Engineer: The target is a FAS1-like dehydratase domain-containing protein from Alkalihalophilus.

Target sequence: MRINRSHNYTPFKIEQGKVREFARSLGLTNPIYYDQQAAIEKEYRGVVAPPTFATVIDYTNQRDIYQFFKELNLSPQHVLHGELEYEYVRDMFSGDTISAEVTLEREVVKQKKTFYYTKTIYHNQFGELVLIARSTIIDIKGGGHES

Starting minibinder: MRLRFPFLMPLERTMALLLAAEERPRQPDSSPLAAAEKLIDEHPDDDKPRKIRFRSNLEDDDFEITVEFDPR

Folding the sequences together gives this model.
């Protein structure tokens, strides 16, 4: 049976302080992640969110992705993350408000496991596509016993 | 380039590792995010990452990171 479910994220405002803390925690030194003037000199419109900042949007913003999984009757403790892919379309910047929608595109049952294939589409406050994420989530069916 | 993380991960643990940058205990490799950013930083300045992929190999309890660049 086909499931075509989706969930809209709470809009996420990218705050410069959060970008700075994230960049610092990863040891990034490029000034475009910290200093607006440096970013403008490189022809960016503002402080740049590092590519991997996408994970902050996905996993800390009101836990929207967990809400989506809850609607699918998935327990985070019984699911495995098979693959997560980010495809970058446009840079994201401090001050941007990012909206997103996650959709379940495909559900496949194999050998007592259910594979969920999701796609998330992200837009900035101008309606421009900035990021596409694709994920494979694996639910261990039966939730019985782990060996 | 591939980086391996030798453990099978529940979704909740995977998310914690993806968000953690400098978590200390049991760091055979540092954060997967730091590793991905290092791959990007080591690439020539003119190229931007087009895709980053984090993939669990459930059969081998491995975790791979690959970065694909837009060839300009």
């Amino acid at each position: 049976m086909r499931i075509n479910r989706s969930h809209n994220y709470t809009p996420f405002k990218i705050e410069q302080g959060k970008v700075r803390e994230f960049a610092r925690s990863l040891g990034l030194t490029n000034p475009i992640y910290y200093d607006q003037q440096a970013a403008i000199e490189k022809e960016y419109r503002g402080v740049v969110a590092p590519p991997t900042f996408a994970t902050v949007i996905d996993y800390t913003n009101q836990r929207d992705i967990y809400q989506f999984f809850k609607e699918l009757n998935l327990s985070p403790q019984h699911v495995l993350h098979g693959e997560l892919e980010y495809e970058y379309v446009r840079d994201m910047f401090s001050g941007d408000t990012i909206s997103a929608e996650v959709t379940l595109e495909r559900e496949v049952v194999k050998q007592k496991k259910t594979f969920y294939y999701t796609k998330t589409i992200y837009h900035n406050q101008f309606g421009e596509l900035v990021l596409i994420a694709r994920s494979t989530i694996i639910d261990i069916k039966g939730g019985g016993h782990e060996s | 380039m591939r980086l391996r993380f030798p453990f099978l991960m529940p979704l909740e643990r995977t998310m914690a590792l993806l968000l953690a940058a400098e978590e200390r205990p049991r760091q055979p490799d540092s954060s997967p995010l730091a590793a991905a950013e290092k791959l990007i930083d080591e690439h020539p300045d003119d190229d931007k990452p087009r895709k980053i992929r984090f993939r669990s190999n459930l059969e081998d309890d491995d975790f791979e990171i690959t970065v694909e660049f837009d060839p300009r």

Analyst: All structures and binding effects described here are predicted, not measured.

Engineer: The first variant is K51E/L58M. Binder K51 forms a salt bridge with target E85 and lies against E87, while binder L58 touches target I138. What happens?

Analyst: It is predicted to bind far more weakly, so the starting design remains the incumbent. No reliable pose emerges. A glutamate facing target E85 and E87 would probably be repelled, though L58M may contribute.

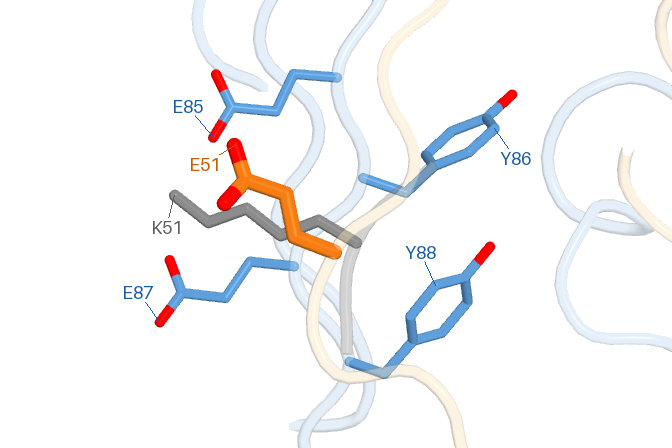
K51E beside target E85, Y86, E87 and Y88, with the old side chain gray, the new one orange and target residues blue. Throughout, dashed lines are the polar contacts of just the one model drawn; a bond that most other predictions lack is treated as absent in the text.

Engineer: What about P49Q/I52D? Binder P49 rests on target P51. Binder I52, in the first strand, pairs its backbone with target Y86 and contacts Y88.

Analyst: That is a large predicted loss, with no dependable placement of the binder. Aspartate may be costly to bury beside an aromatic ring, and losing proline may loosen the loop before the strand.

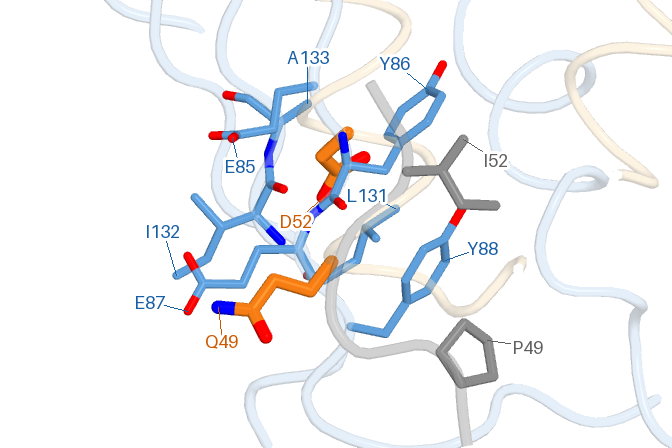
I52D and P49Q laid onto the earlier pose, near target E85 to Y88 and L131 to A133.

Engineer: And L8W/L11S? In the binder's opening loop, L8 touches target L80. Binder L11 contacts target F69, V79 and H81, with a backbone hydrogen bond to V79.

Analyst: It is predicted to bind more tightly and becomes the incumbent. The pose shifts, and binder S11 has no lasting contact, but W8 hydrogen-bonds to target Y59 and spreads across H81 to L84. The broad indole plausibly links the target's helix and strand, although the substitutions are not separated.

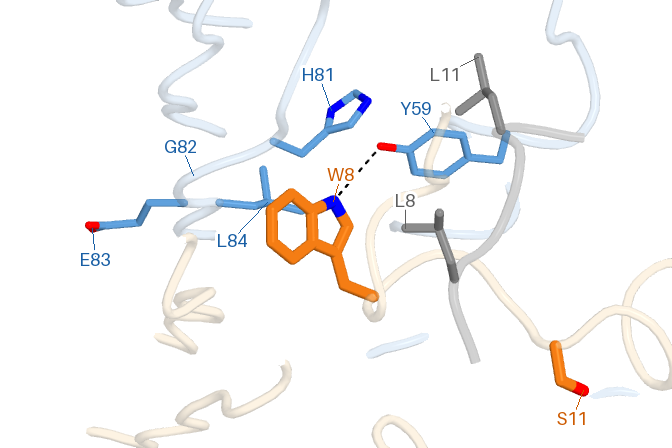
L8W and L11S near target Y59 and H81 to L84, with the old binder laid onto the new pose.

Engineer: Next is L33D/S56L. Binder L33, in the second helix, sits against target F22, L26 and T52. Binder S56 hydrogen-bonds to the backbone of target H81 and G82.

Analyst: It comes out far behind in the prediction, without a trustworthy pose. A charge likely suits that hydrophobic patch poorly, and leucine may crowd the strand pairing.

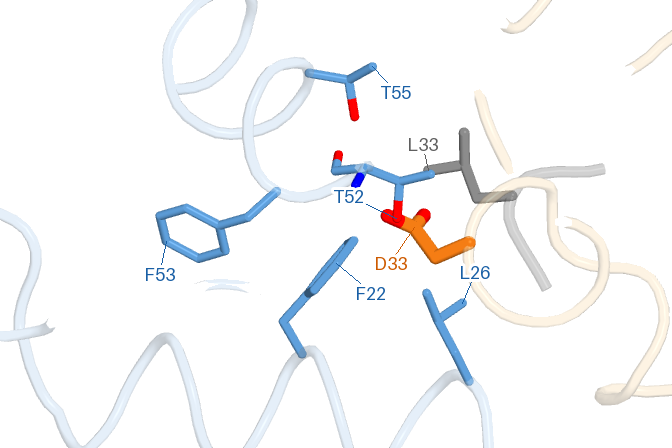
L33D laid onto the earlier pose, among target F22, L26, T52, F53 and T55.

Engineer: How does A34E/R53F fare? Binder A34 touches target L26, and binder R53 forms salt bridges with target E83 and E85.

Analyst: Predicted binding is much worse. The binder moves, and its E34 only grazes target L26. Binder F53 still lies against the target glutamates but cannot pair with their charges, a likely cost.

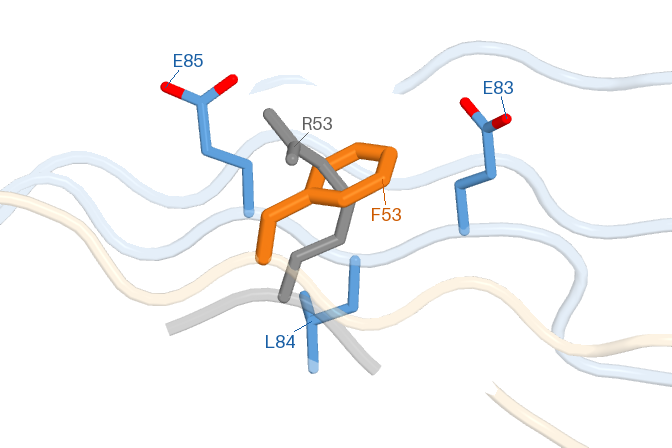
R53F beside target E83, L84 and E85.

Engineer: Consider W8L/D29S. Binder W8 spans target Y59 and H81 to L84, and binder D29 shares a backbone hydrogen bond with target S25.

Analyst: This is predicted to bind more weakly. In a shifted pose, binder L8 reaches only target L84, and binder S29 has no stable contact. That fits a benefit from the larger ring, but the lost backbone bond could also matter.

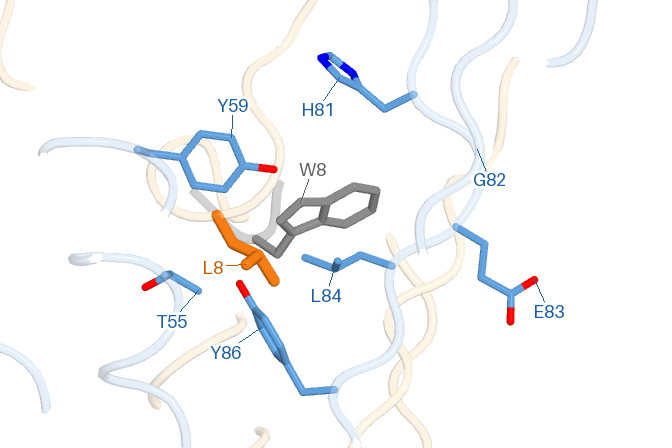
W8L with target T55, Y59, H81 to L84 and Y86.

Engineer: What of R24V/E37Q? Binder R24 lies near the target's own R24. Binder E37 touches target L28 and hydrogen-bonds to the side chain and backbone of target T52.

Analyst: A predicted gain makes this the incumbent. Binder Q37 keeps those contacts, while V24 touches target S25 and hydrogen-bonds through its backbone to target E21. Binder M9, E12 and M15 also gain contacts, with target D58, Y59 and V56 respectively. Relieving repulsion between the arginines is a plausible contributor.

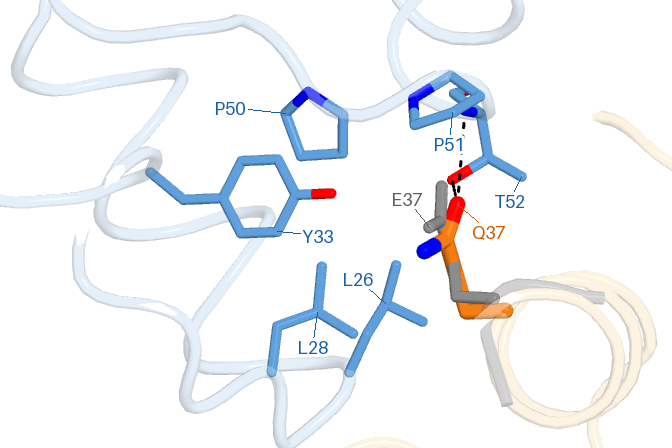
E37Q amid target L26, L28, Y33, P50, P51 and T52.

Engineer: Then R4Y/E23L. Binder R4 only brushes target H81, as binder E23 does target E21.

Analyst: It is predicted to destabilize the complex greatly. Binder Y4 meets target L80, and binder L23 finds no steady partner. The pose changes, taking binder W8 off target E83 and L84, which may outweigh the new contact.

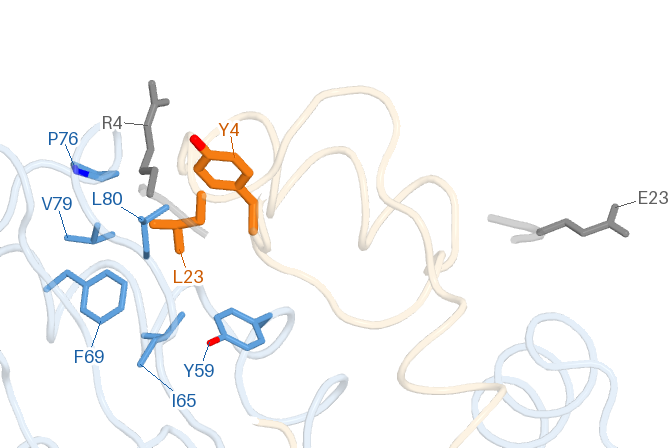
R4Y and E23L with target Y59, I65, F69, P76, V79 and L80, the old binder laid onto the new pose.

Engineer: How about E12D/K51L? Binder E12 leans on target Y59, and binder K51 still contacts target E87 and forms a salt bridge with E85.

Analyst: The predicted loss is large. The binder shifts, its shorter D12 loses contact, and L51 touches target E85 without a salt bridge. Together with K51E, this suggests the positive charge matters, though neither substitution comes alone.

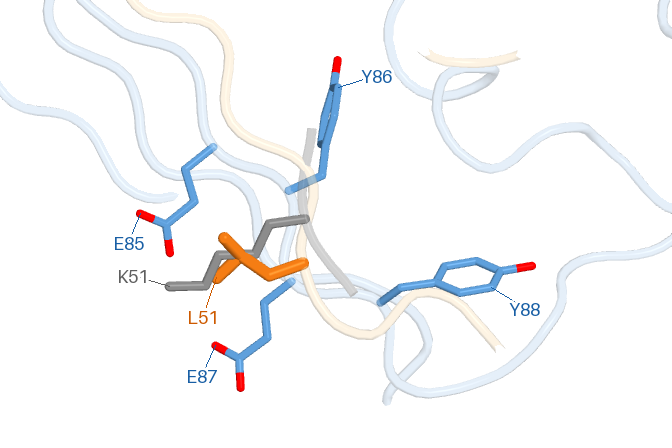
K51L beside target E85, Y86, E87 and Y88.

Engineer: And V24D/R55E? Binder V24 contacts target E21 and S25, while binder R55 forms a salt bridge with target E83.

Analyst: It is predicted to bind far worse. Binder D24 loses its contacts, and E55 puts a negative charge beside target E83. Attraction there probably turns into repulsion.

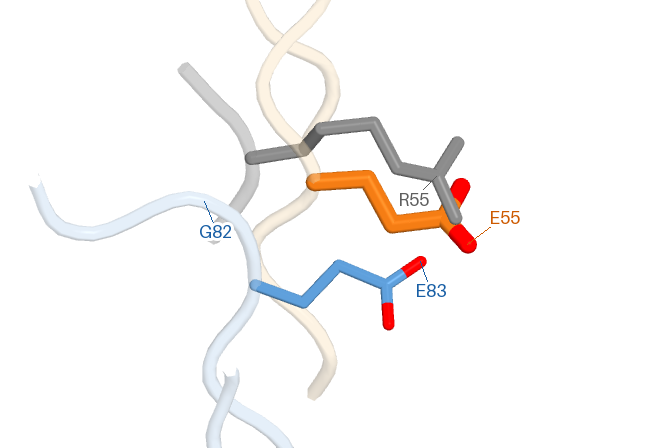
R55E next to target G82 and E83.

Engineer: Now Q37D/D41E, both in the second helix. Binder Q37 touches target L28 and hydrogen-bonds to T52, while binder D41 scarcely reaches target L28.

Analyst: This comes out ahead in the prediction and becomes the incumbent. Binder D37 keeps those contacts and adds target P51. Binder E41 lies along target L28 to N30, hydrogen-bonding to the T29 side chain and the backbone of T29 and N30. Its extra methylene seems to bring that loop within reach, though D37 may share the credit.

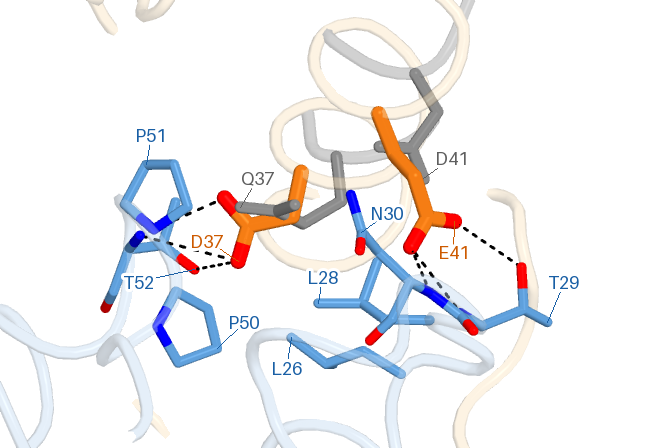
Q37D and D41E with target L26, L28 to N30 and P50 to T52.

Engineer: What does P49G/S56R do? Binder P49 contacts target P51 and Y88, and binder S56 sits against target G82, backbone paired with backbone.

Analyst: It is predicted to bind much more weakly, and no convincing pose forms. Glycine may make the loop too flexible. Arginine, like leucine earlier, may be too bulky at binder position 56.

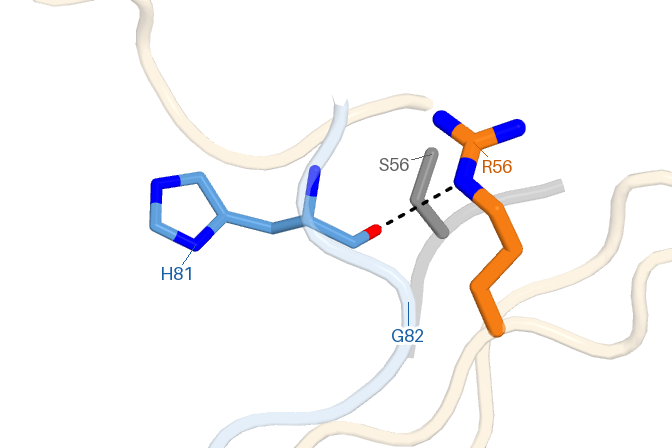
S56R beside target H81 and G82.

Engineer: Take A35V/K38R. Binder A35 has no regular target contact, and binder K38 touches target G27.

Analyst: Predicted binding is essentially unchanged, so the incumbent stays. Binder V35 remains out of contact, and R38 skims target L26 to L28. These peripheral positions appear to tolerate conservative substitutions.

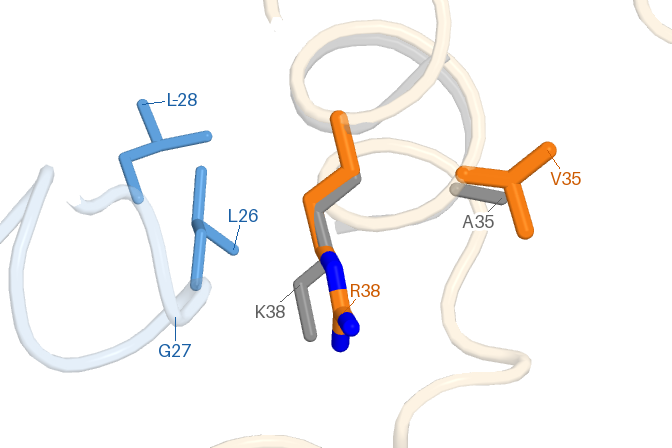
K38R and A35V with target L26, G27 and L28.

Engineer: What about L33D/R50K? Binder L33 nestles among target F22, L26, T52 and T55. Binder R50 pairs its backbone with target Y88.

Analyst: It falls far behind in the prediction. Binder K50 preserves the backbone bond, but D33 retains only target L26, and binder W8 loses target E83 and L84. Both variants containing L33D fare badly, which points toward a need for a hydrophobic side chain there.

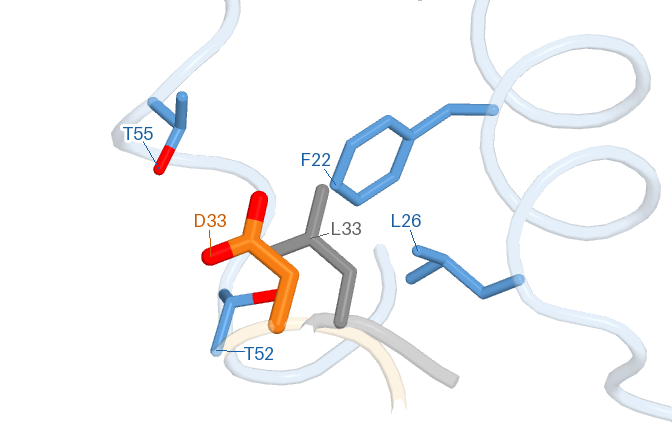
L33D among target F22, L26, T52 and T55.

Engineer: And P44A/D46E? Both lie in a binder loop, where P44 has no steady contact and D46 just brushes target K42.

Analyst: The prediction shows a large loss. Binder A44 grazes target N30, and binder E46 makes no lasting contact. Farther away, binder W8 and P10 lose contacts. The local changes do not explain the result.

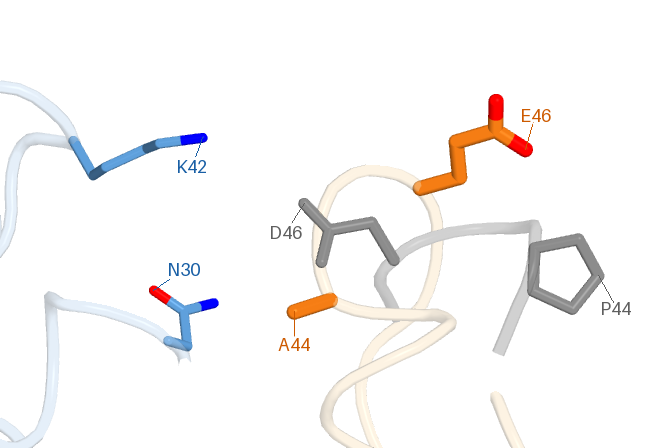
D46E and P44A with target N30 and K42.

Engineer: Next is P32L/F63V. Neither binder P32, in the second helix, nor F63, in the second strand, consistently touches the target.

Analyst: It is predicted to bind much worse. The new side chains also stay out of contact, yet the pose shifts. An effect on the binder's own fold is possible, but the contacts cannot establish it.

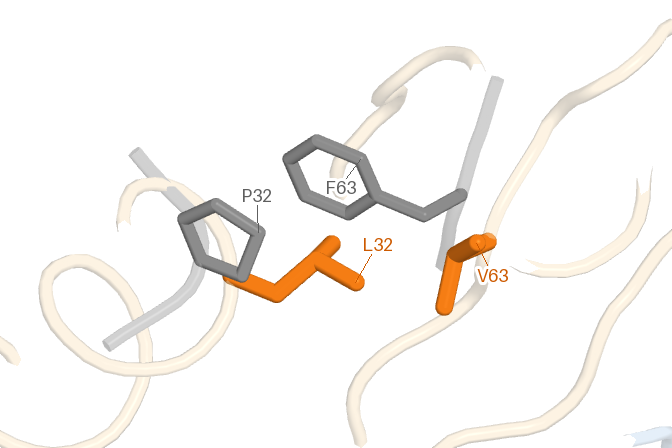
P32L and F63V, with no target residue close enough to draw.

Engineer: How does P10I/R26K compare? Binder P10 rests on target T55 and V56, and binder R26 on target S25 and G27.

Analyst: It is predicted to destabilize the complex strongly. In the altered pose, binder I10 loses contact and K26 hardly reaches target G27. Binder P6, W8 and M9 lose contacts too, so proline may help shape that loop.

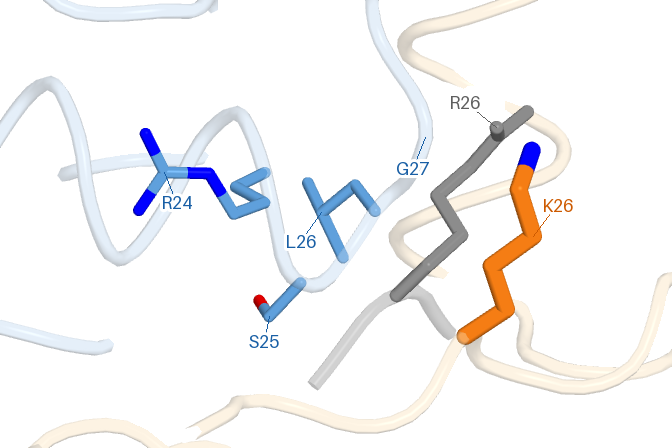
R26K near target R24, S25, L26 and G27.

Engineer: And D37V/K48F? Binder D37 hydrogen-bonds to target T52 and touches L28 and P51. Binder K48 contacts target Y44 and forms a salt bridge with D91.

Analyst: This is a predicted loss. Binder V37 touches target L26 and L28, and binder F48 settles against target P50, P51 and Y88. The new nonpolar contacts apparently do not repay the lost hydrogen bonds and salt bridge. Binder E41 also loses part of its hold on the target loop.

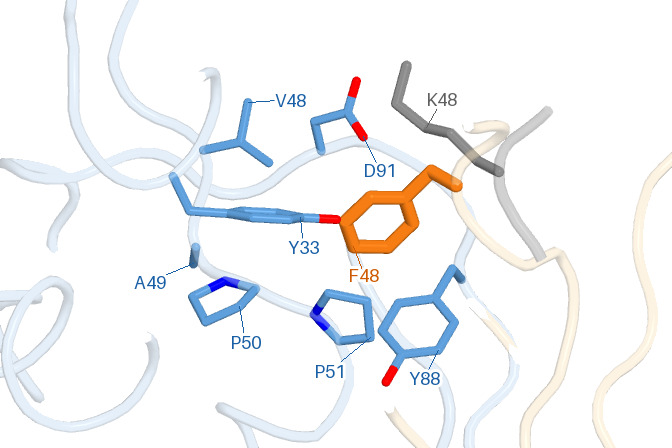
K48F with target Y33, V48 to P51, Y88 and D91.

Engineer: Which design is best overall?

Analyst: The incumbent, carrying L8W/L11S/R24V/E37D/D41E, is predicted to bind far more tightly than the start, with a confidently modelled interface.

Final sequence: MRLRFPFWMPSERTMALLLAAEEVPRQPDSSPLAAADKLIEEHPDDDKPRKIRFRSNLEDDDFEITVEFDPR

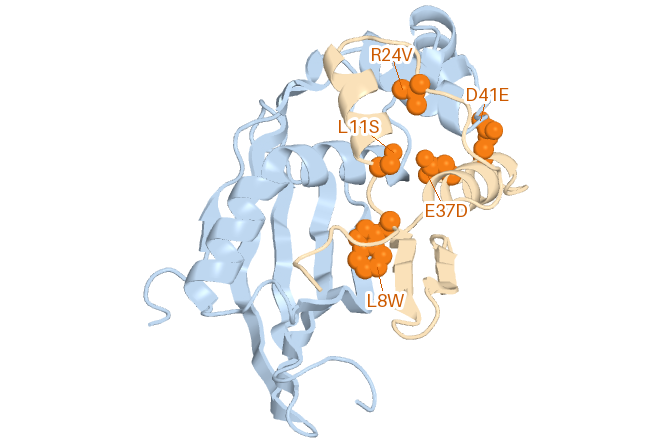
The whole final complex, with the target pale blue, the binder pale orange and side chains that differ from the start as orange spheres.

Engineer: What does this target want from a binder?

Analyst: The substitutions come in pairs, so individual preferences are inferred. The predictions favor a binder strand whose positions 50, 52, 54 and 56 pair with the backbone of target Y88, Y86, L84 and G82. It keeps hydrophobic side chains at 52 and 54 and a small one at 56. Positive charges at binder 51, 53 and 55 complement target E83 and E85.

On the second helix, they favor a hydrophobic residue at binder 33 against target F22 and L26, a hydrogen-bond acceptor at 37 for target T52, and a glutamate at 41 long enough to reach target T29 and N30. In the binder's loops, they favor a large aromatic at 8, an uncharged residue at 24, and the prolines at 10 and 49.

They disfavor a charge at binder 33 or 52, bulk at 56, removing or reversing the strand's positive charges, and trading polar anchors for nonpolar contact. Even substitutions with little direct target contact can bring a large predicted loss.